Researcher: The target is a PTS EIIA type-2 domain-containing protein from a Lentisphaerota bacterium.

Target sequence: MDACRVLTERCLVRFDPAGDDLYAVIETLADAAVATGLLPQAGRDEAVQAVLKREQSGSTVMPDGIAFPHGRTGVVSQLAAVLGVFRHGHGTAEPASGSPVWLVALIFVPIDAAGNGHIHFLARLSQRLIKPDVLACLRAATREEEVLAALCA

Starting minibinder: MLRKEFLLDEDEAFEKIADILENSGVDALLIEDDEHITIFAEKQDKIFNLEKGKRYSLEIDENKNLSIEKIEQ

Modeller: Every structure and binding effect discussed here is a computed prediction, not a measurement.

Researcher: What does valine do in place of the binder's Ala28, which grazes target His118 and Ile119 from strand 2?

Modeller: Computed binding goes down, and no reliable pose emerges. A branched side chain may crowd this spot.

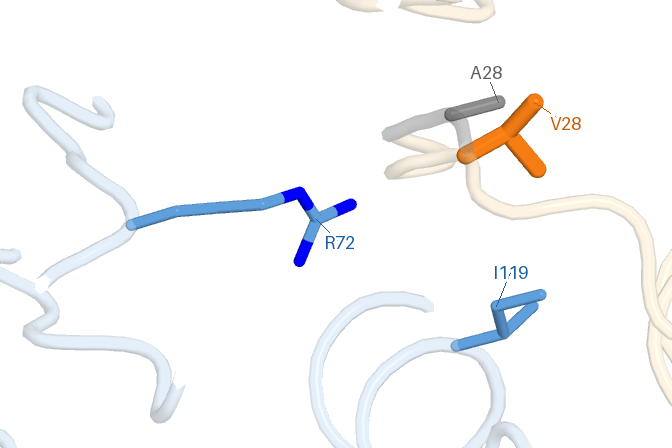
Valine replacing Ala28 near Arg72 and Ile119, with the old side chain gray, the new one orange and target residues blue. The close-ups each come from a single predicted structure, whose polar contacts are dashed; the text goes by what most predictions agree on, which may be fewer bonds.

Researcher: And asparagine in place of Asp45, a loop residue with no lasting target contact?

Modeller: Predicted binding is essentially unchanged, though the pose is uncertain. The substitution is not kept.

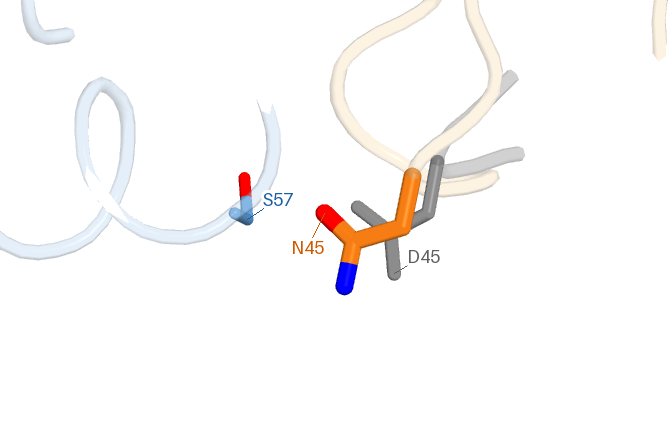
Asparagine replacing Asp45, near target Ser57.

Researcher: Take isoleucine in place of Ala28 and Leu30, aspartate in place of Glu42, and leucine in place of Ile47. Loop residue Glu42 salt-bridges target Arg54 and hydrogen-bonds to His70; the others make little or no contact.

Modeller: This variant underperforms in silico, with no dependable pose. Branching at 28 or shorter reach at 42 could be responsible.

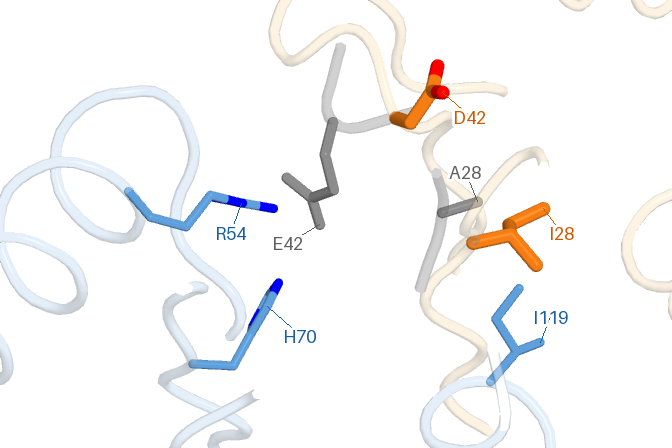
Asp42 and Ile28 overlaid on the parent pose, with target Arg54, His70 and Ile119.

Researcher: What about glutamine in place of Glu15, asparagine in place of Leu29, and valine in place of Ile31? Glu15 brushes target His120 from helix 1. On strand 2, Leu29 lies against target His70 and Leu122, and Ile31 against Met62 and Phe68.

Modeller: Predicted binding is weaker, and the placement unclear. Offering less hydrophobic surface to a largely nonpolar patch is a plausible cause.

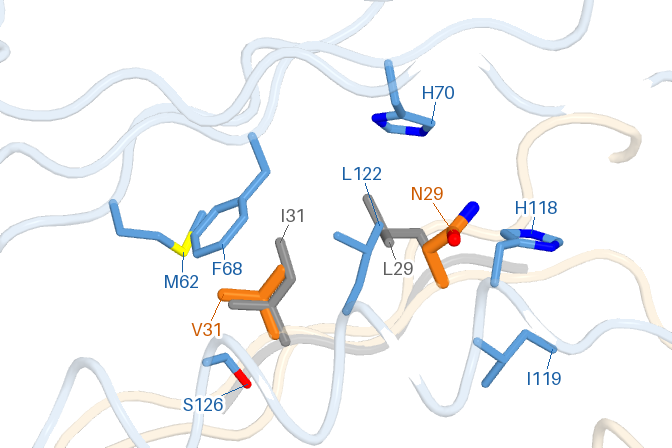
Val31 and Asn29 overlaid on the parent pose, with target Met62, Phe68, His70 and Leu122.

Researcher: Suppose we put isoleucine in place of Phe40, on strand 3, which rests on target Arg54, Thr60 and Met62.

Modeller: It scores below the starting design and finds no convincing pose. A flat ring probably covers that surface better.

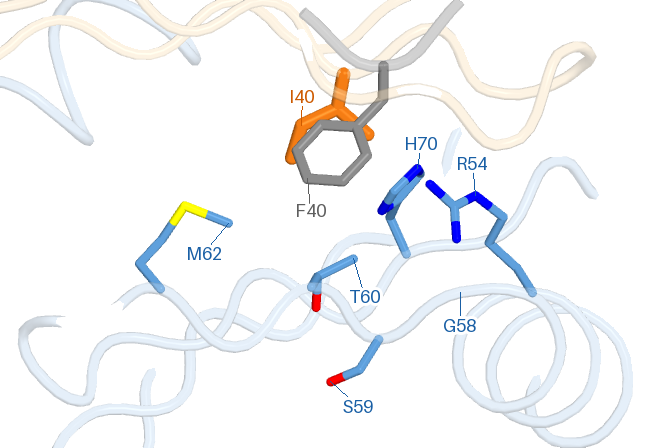
Isoleucine replacing Phe40, by target Arg54, Thr60 and Met62.

Researcher: Consider aspartate in place of Glu15, arginine in place of Ile31, and leucine in place of Lys46. Glu15 skims target His120, Ile31 meets Met62 and Phe68, and Lys46 has no steady partner.

Modeller: Predicted binding is much stronger, and this becomes the parent sequence. Arg31 still lies along target Met62, while adding a salt bridge to Asp64 and a hydrogen bond to Ser126. Binder Asp27 switches from target Arg72 to Arg54 and His70, and Glu32 loses its backbone bond to Ser126. Arginine's greasy stem and charged tip seem well matched here, although the three substitutions share the credit.

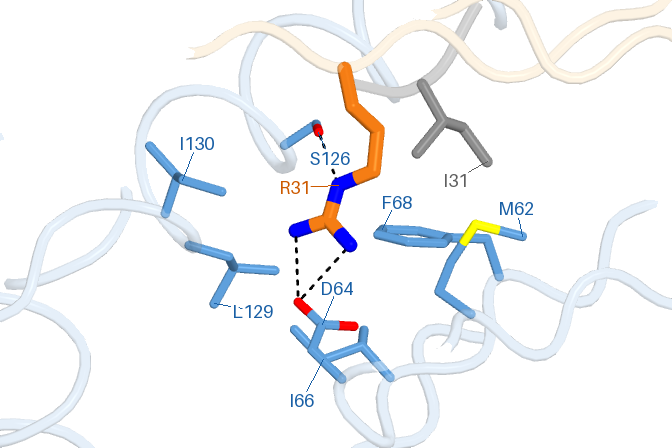
Arginine replacing Ile31, among target Met62, Asp64, Phe68 and Ser126.

Researcher: How about serine in place of Asp15, phenylalanine in place of Leu29, and glutamine in place of Glu42? Asp15 grazes target His120; Leu29 now nestles among Thr60, Met62, Phe68 and Leu122; Glu42 pairs with Arg54 and Ser57.

Modeller: Computed binding goes down sharply, without a trustworthy pose. The ring may be too bulky, and glutamine cannot form a salt bridge.

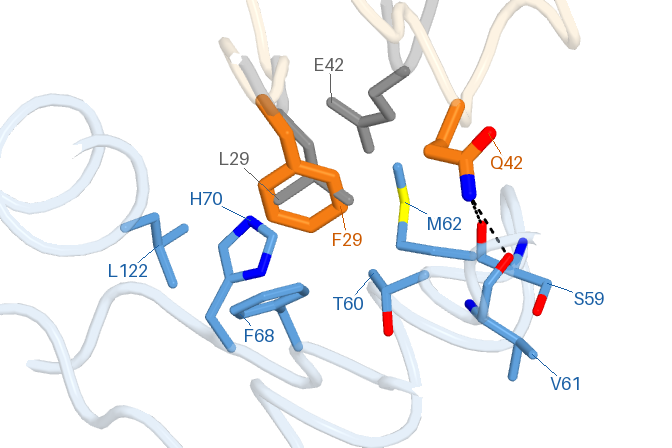
Phe29 and Gln42, with target Thr60, Met62, Phe68 and Leu122.

Researcher: Now arginine in place of Phe14, methionine in place of Asp27, proline in place of Ala28, and lysine in place of Arg31. Phe14 leans on target Ala123 and Gln127, Asp27 engages Arg54, His70 and His118, Ala28 makes glancing contact, and Arg31 holds Asp64 and Ser126.

Modeller: It scores far below the parent, and the pose is unresolved. Losing the acid at 27 or distorting the strand with proline might each suffice, so lysine cannot be judged.

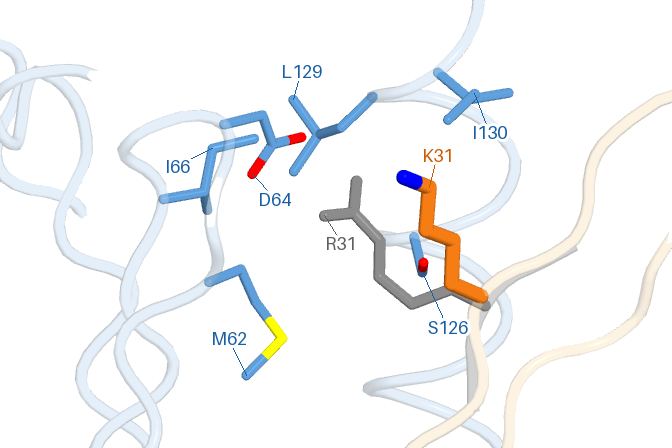
Lysine replacing Arg31, overlaid on the parent pose by target Met62, Asp64 and Ser126.

Researcher: What of asparagine in place of Asp19, valine in place of Leu29, and methionine in place of Phe40? Asp19 hydrogen-bonds to target His120, Leu29 fills the patch around Phe68, and Phe40 covers Met62.

Modeller: Predicted binding is reduced. Asn19 keeps its bond and Met40 touches target Val61 and Met62, but Val29 loses Met62 and Leu122. Thinner packing may explain the drop.

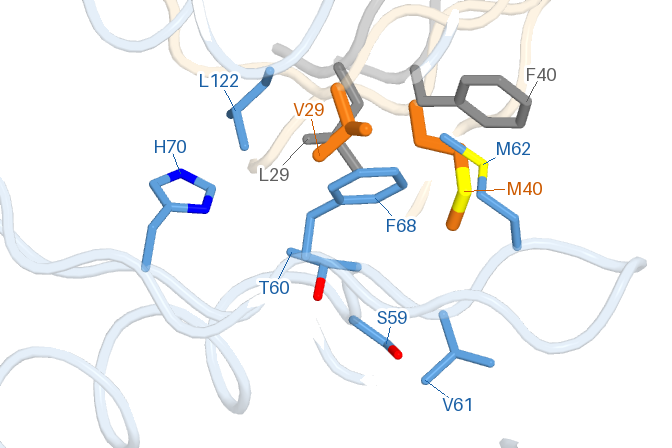
Val29 and Met40, with target Thr60, Val61, Met62, Phe68 and Leu122.

Researcher: And only aspartate in place of Glu42, the partner of target Arg54 and Ser57?

Modeller: That variant badly underperforms in silico, with no reliable pose. The charge is the same, so glutamate's extra reach probably matters.

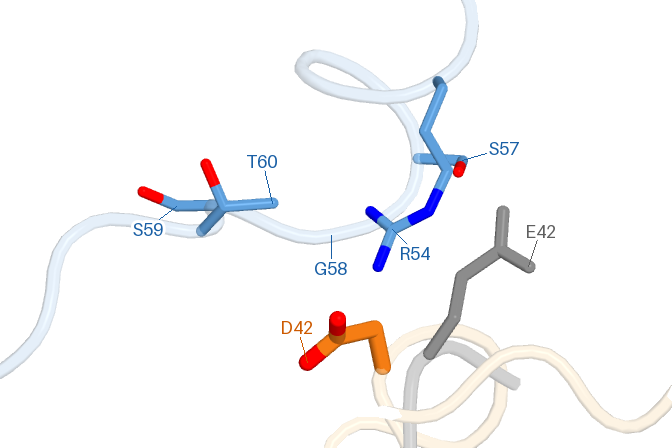
Aspartate replacing Glu42, overlaid on the parent pose by target Arg54 and Ser57.

Researcher: Take alanine in place of Glu22 and Glu42, isoleucine in place of Val26, and asparagine in place of Glu32. Glu22 bonds to the target backbone at Gly117 and His120, Glu42 to Arg54 and Ser57, and Glu32 to Gln127. Val26 brushes Ile119.

Modeller: Predicted binding is much weaker, and no placement is convincing. Removing several polar anchors together is the likely cost.

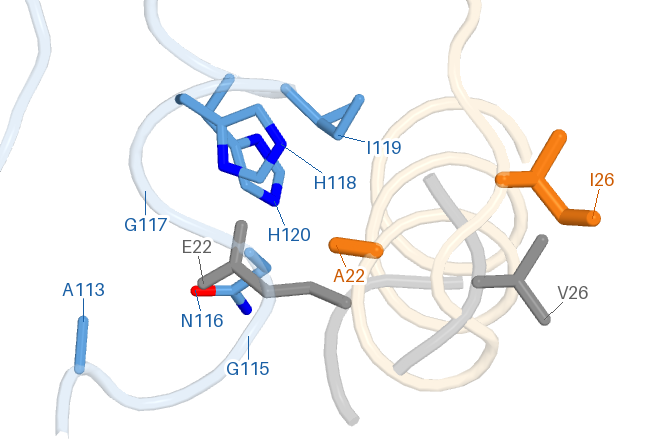
Ala22 and Ile26, beside target Gly117, Ile119 and His120.

Researcher: What does serine in place of Asp15, at the fringe of target His120, do alone?

Modeller: It scores about level with the parent and is not kept. Ser15 makes the same faint contact. This suggests the earlier loss with Ser15 came from Phe29, Gln42 or both.

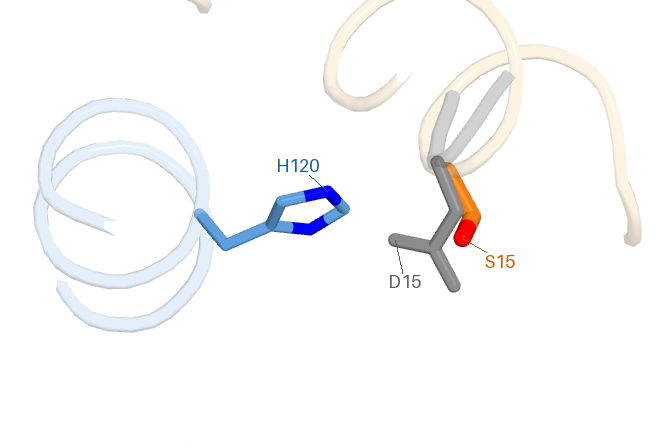
Serine replacing Asp15, near target His120.

Researcher: And alanine in place of Leu29, which contacts target Thr60, Met62, Phe68 and Leu122?

Modeller: Computed binding goes down steeply, leaving the pose uncertain. A methyl group presumably cannot fill that space.

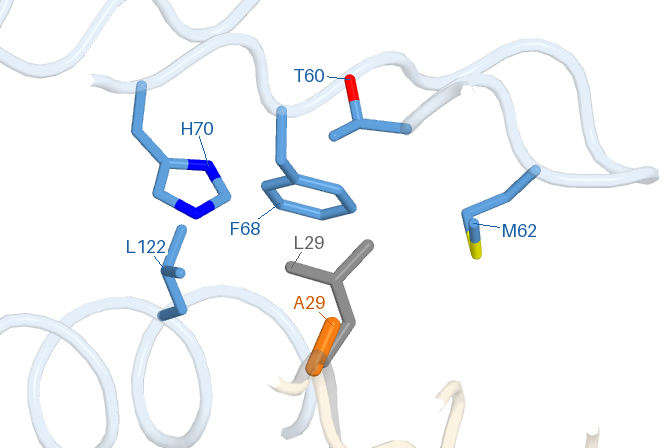
Alanine replacing Leu29, overlaid on the parent pose by target Thr60, Met62, Phe68 and Leu122.

Researcher: What about isoleucine in place of Leu29, against the same patch?

Modeller: It outperforms the parent in silico and is carried forward. Ile29 keeps target Thr60, Met62 and Phe68 but loses Leu122, so contacts alone do not explain the gain. Isoleucine may suit the strand better while preserving leucine's bulk.

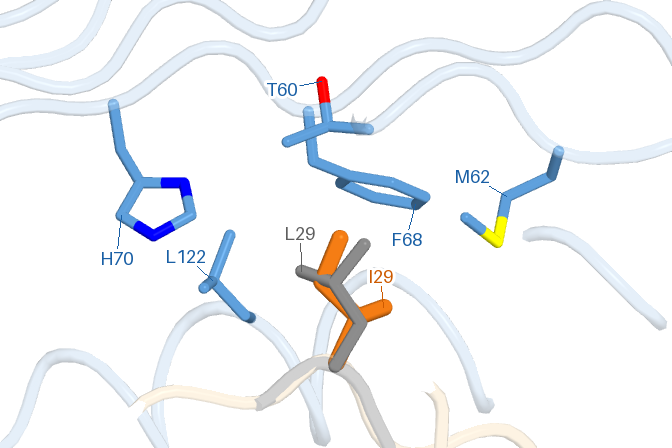
Isoleucine replacing Leu29, by target Thr60, Met62, Phe68 and Leu122.

Researcher: Consider threonine in place of Phe14 and Ile47, tyrosine in place of Phe40, and asparagine in place of Asp45. Phe14 meets target Ala123 and Gln127, Phe40 meets Met62 and Pro63, Asp45 skims Gly58, and Ile47 has no regular contact.

Modeller: Predicted binding is improved, giving a new parent sequence. Tyr40 stays on target Met62, while Thr14 and Asn45 make only slight contact. Along helix 1, Asp15 gains a hydrogen bond to target His120, Ala18 meets Ile119, and Glu22 bonds to the His118 backbone. The smaller residue at 14 may let the helix settle closer, but no substitution is isolated.

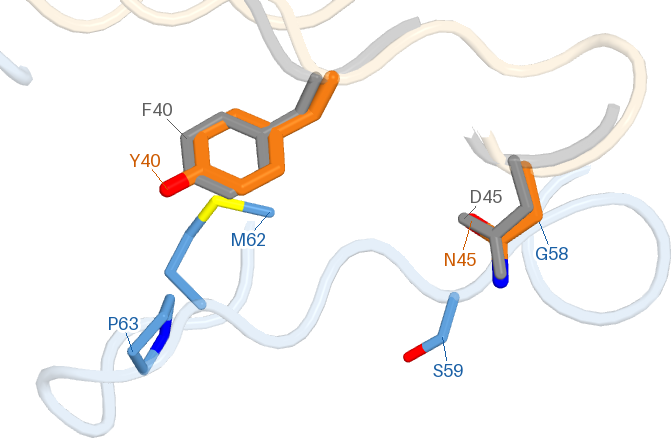
Tyr40 and Asn45, with target Gly58, Ser59, Met62 and Pro63.

Researcher: Now valine in place of Glu5, glutamate in place of Asp27, glycine in place of Ile29, and alanine in place of Arg31. Glu5 has no steady contact, Asp27 holds target Arg54, His70 and His118, Ile29 covers the Phe68 patch, and Arg31 bridges to Asp64.

Modeller: Predicted binding is greatly reduced. Glu27 turns to target Arg72, Gly29 and Ala31 hardly reach the target, and Asp15 loses His120. Stripping strand 2 of its packing and salt bridge probably outweighs a new backbone bond from Leu30 to target Ala123.

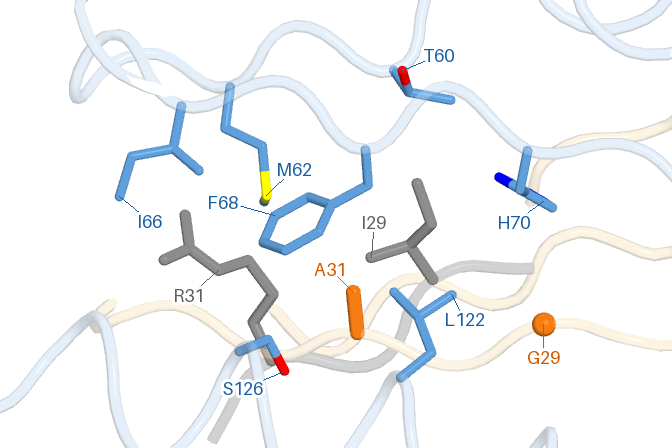
Ala31 and Gly29, facing target Met62, Phe68, Leu122 and Ser126.

Researcher: How about glutamate in place of Asp15, threonine in place of Asp27, methionine in place of Glu32, and arginine in place of Tyr40? Asp15 engages target His120 and Arg124, Asp27 Arg54 and nearby histidines, Glu32 Gln127, and Tyr40 Met62.

Modeller: This scores well below the parent, with no dependable pose. Losing an acid beside target Arg54 while adding positive charge nearby may be to blame.

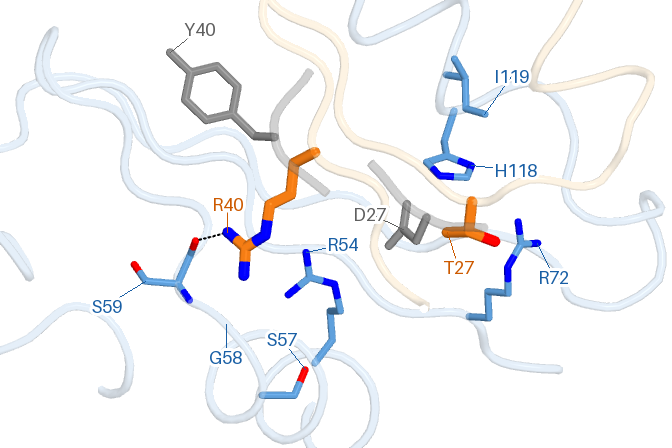
Thr27 and Arg40, with target Arg54, Ser57, Arg72 and His118.

Researcher: And histidine in place of Asp15, arginine in place of Glu22, leucine in place of Glu32, and aspartate in place of Glu42? Asp15 pairs with target His120 and Arg124, Glu22 with the backbone from Gly117 to His120, Glu32 with Gln127, and Glu42 with Arg54 and Ser57.

Modeller: Computed binding goes down heavily, and the pose is unclear. Asp42 was already costly alone, and arginine probably cannot replace a carboxylate that accepts backbone hydrogen bonds.

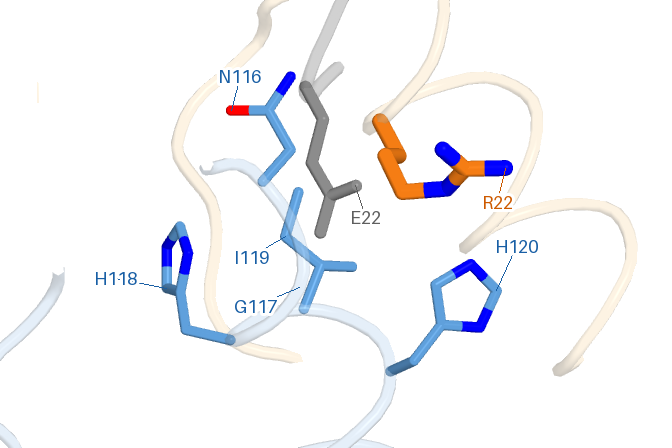
Arginine replacing Glu22, beside target Gly117, His118, Ile119 and His120.

Researcher: Which design comes out best overall?

Modeller: The parent carrying Thr14, Asp15, Ile29, Arg31, Tyr40, Asn45, Leu46 and Thr47. Its predicted binding is far stronger than the starting design's, and its modelled interface is confident.

Final sequence: MLRKEFLLDEDEATDKIADILENSGVDAILREDDEHITIYAEKQNLTFNLEKGKRYSLEIDENKNLSIEKIEQ

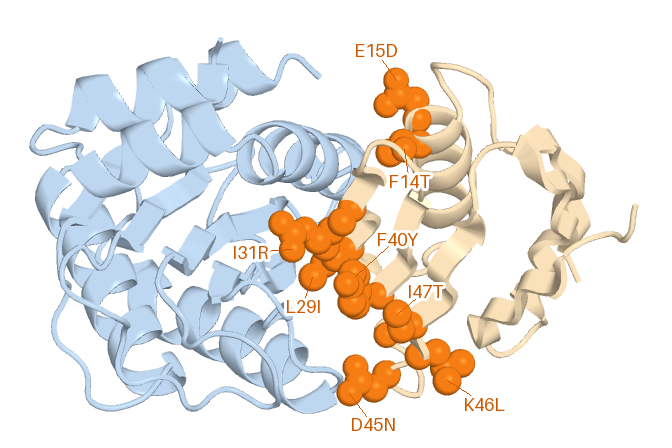
The final complex, with the target pale blue, the binder pale orange and side chains that differ from the start as orange spheres.

Researcher: So what does this target want from a binder?

Modeller: The predictions favor a hydrophobic centre ringed by polar anchors. The centre needs a full-sized aliphatic residue at binder position 29, preferably isoleucine, against target Thr60, Met62 and Phe68, and an aromatic ring at 40 over Met62. At the rim, Glu42 and Asp27 pair with target Arg54, and Arg31 reaches Asp64 and Ser126. On helix 1, Glu22 grips the target backbone from Gly117 to His120, with Asp15 and Asp19 also engaging His120. Glu32 bonds to target Gln127.

Single substitutions argue against alanine at 29, aspartate at 42 and, in the starting design, valine at 28 and isoleucine at 40. The case for the other anchors rests on modelled contacts and combined changes, but the predictions favor keeping Arg31 and not stripping the acids that face the target's arginines and histidines.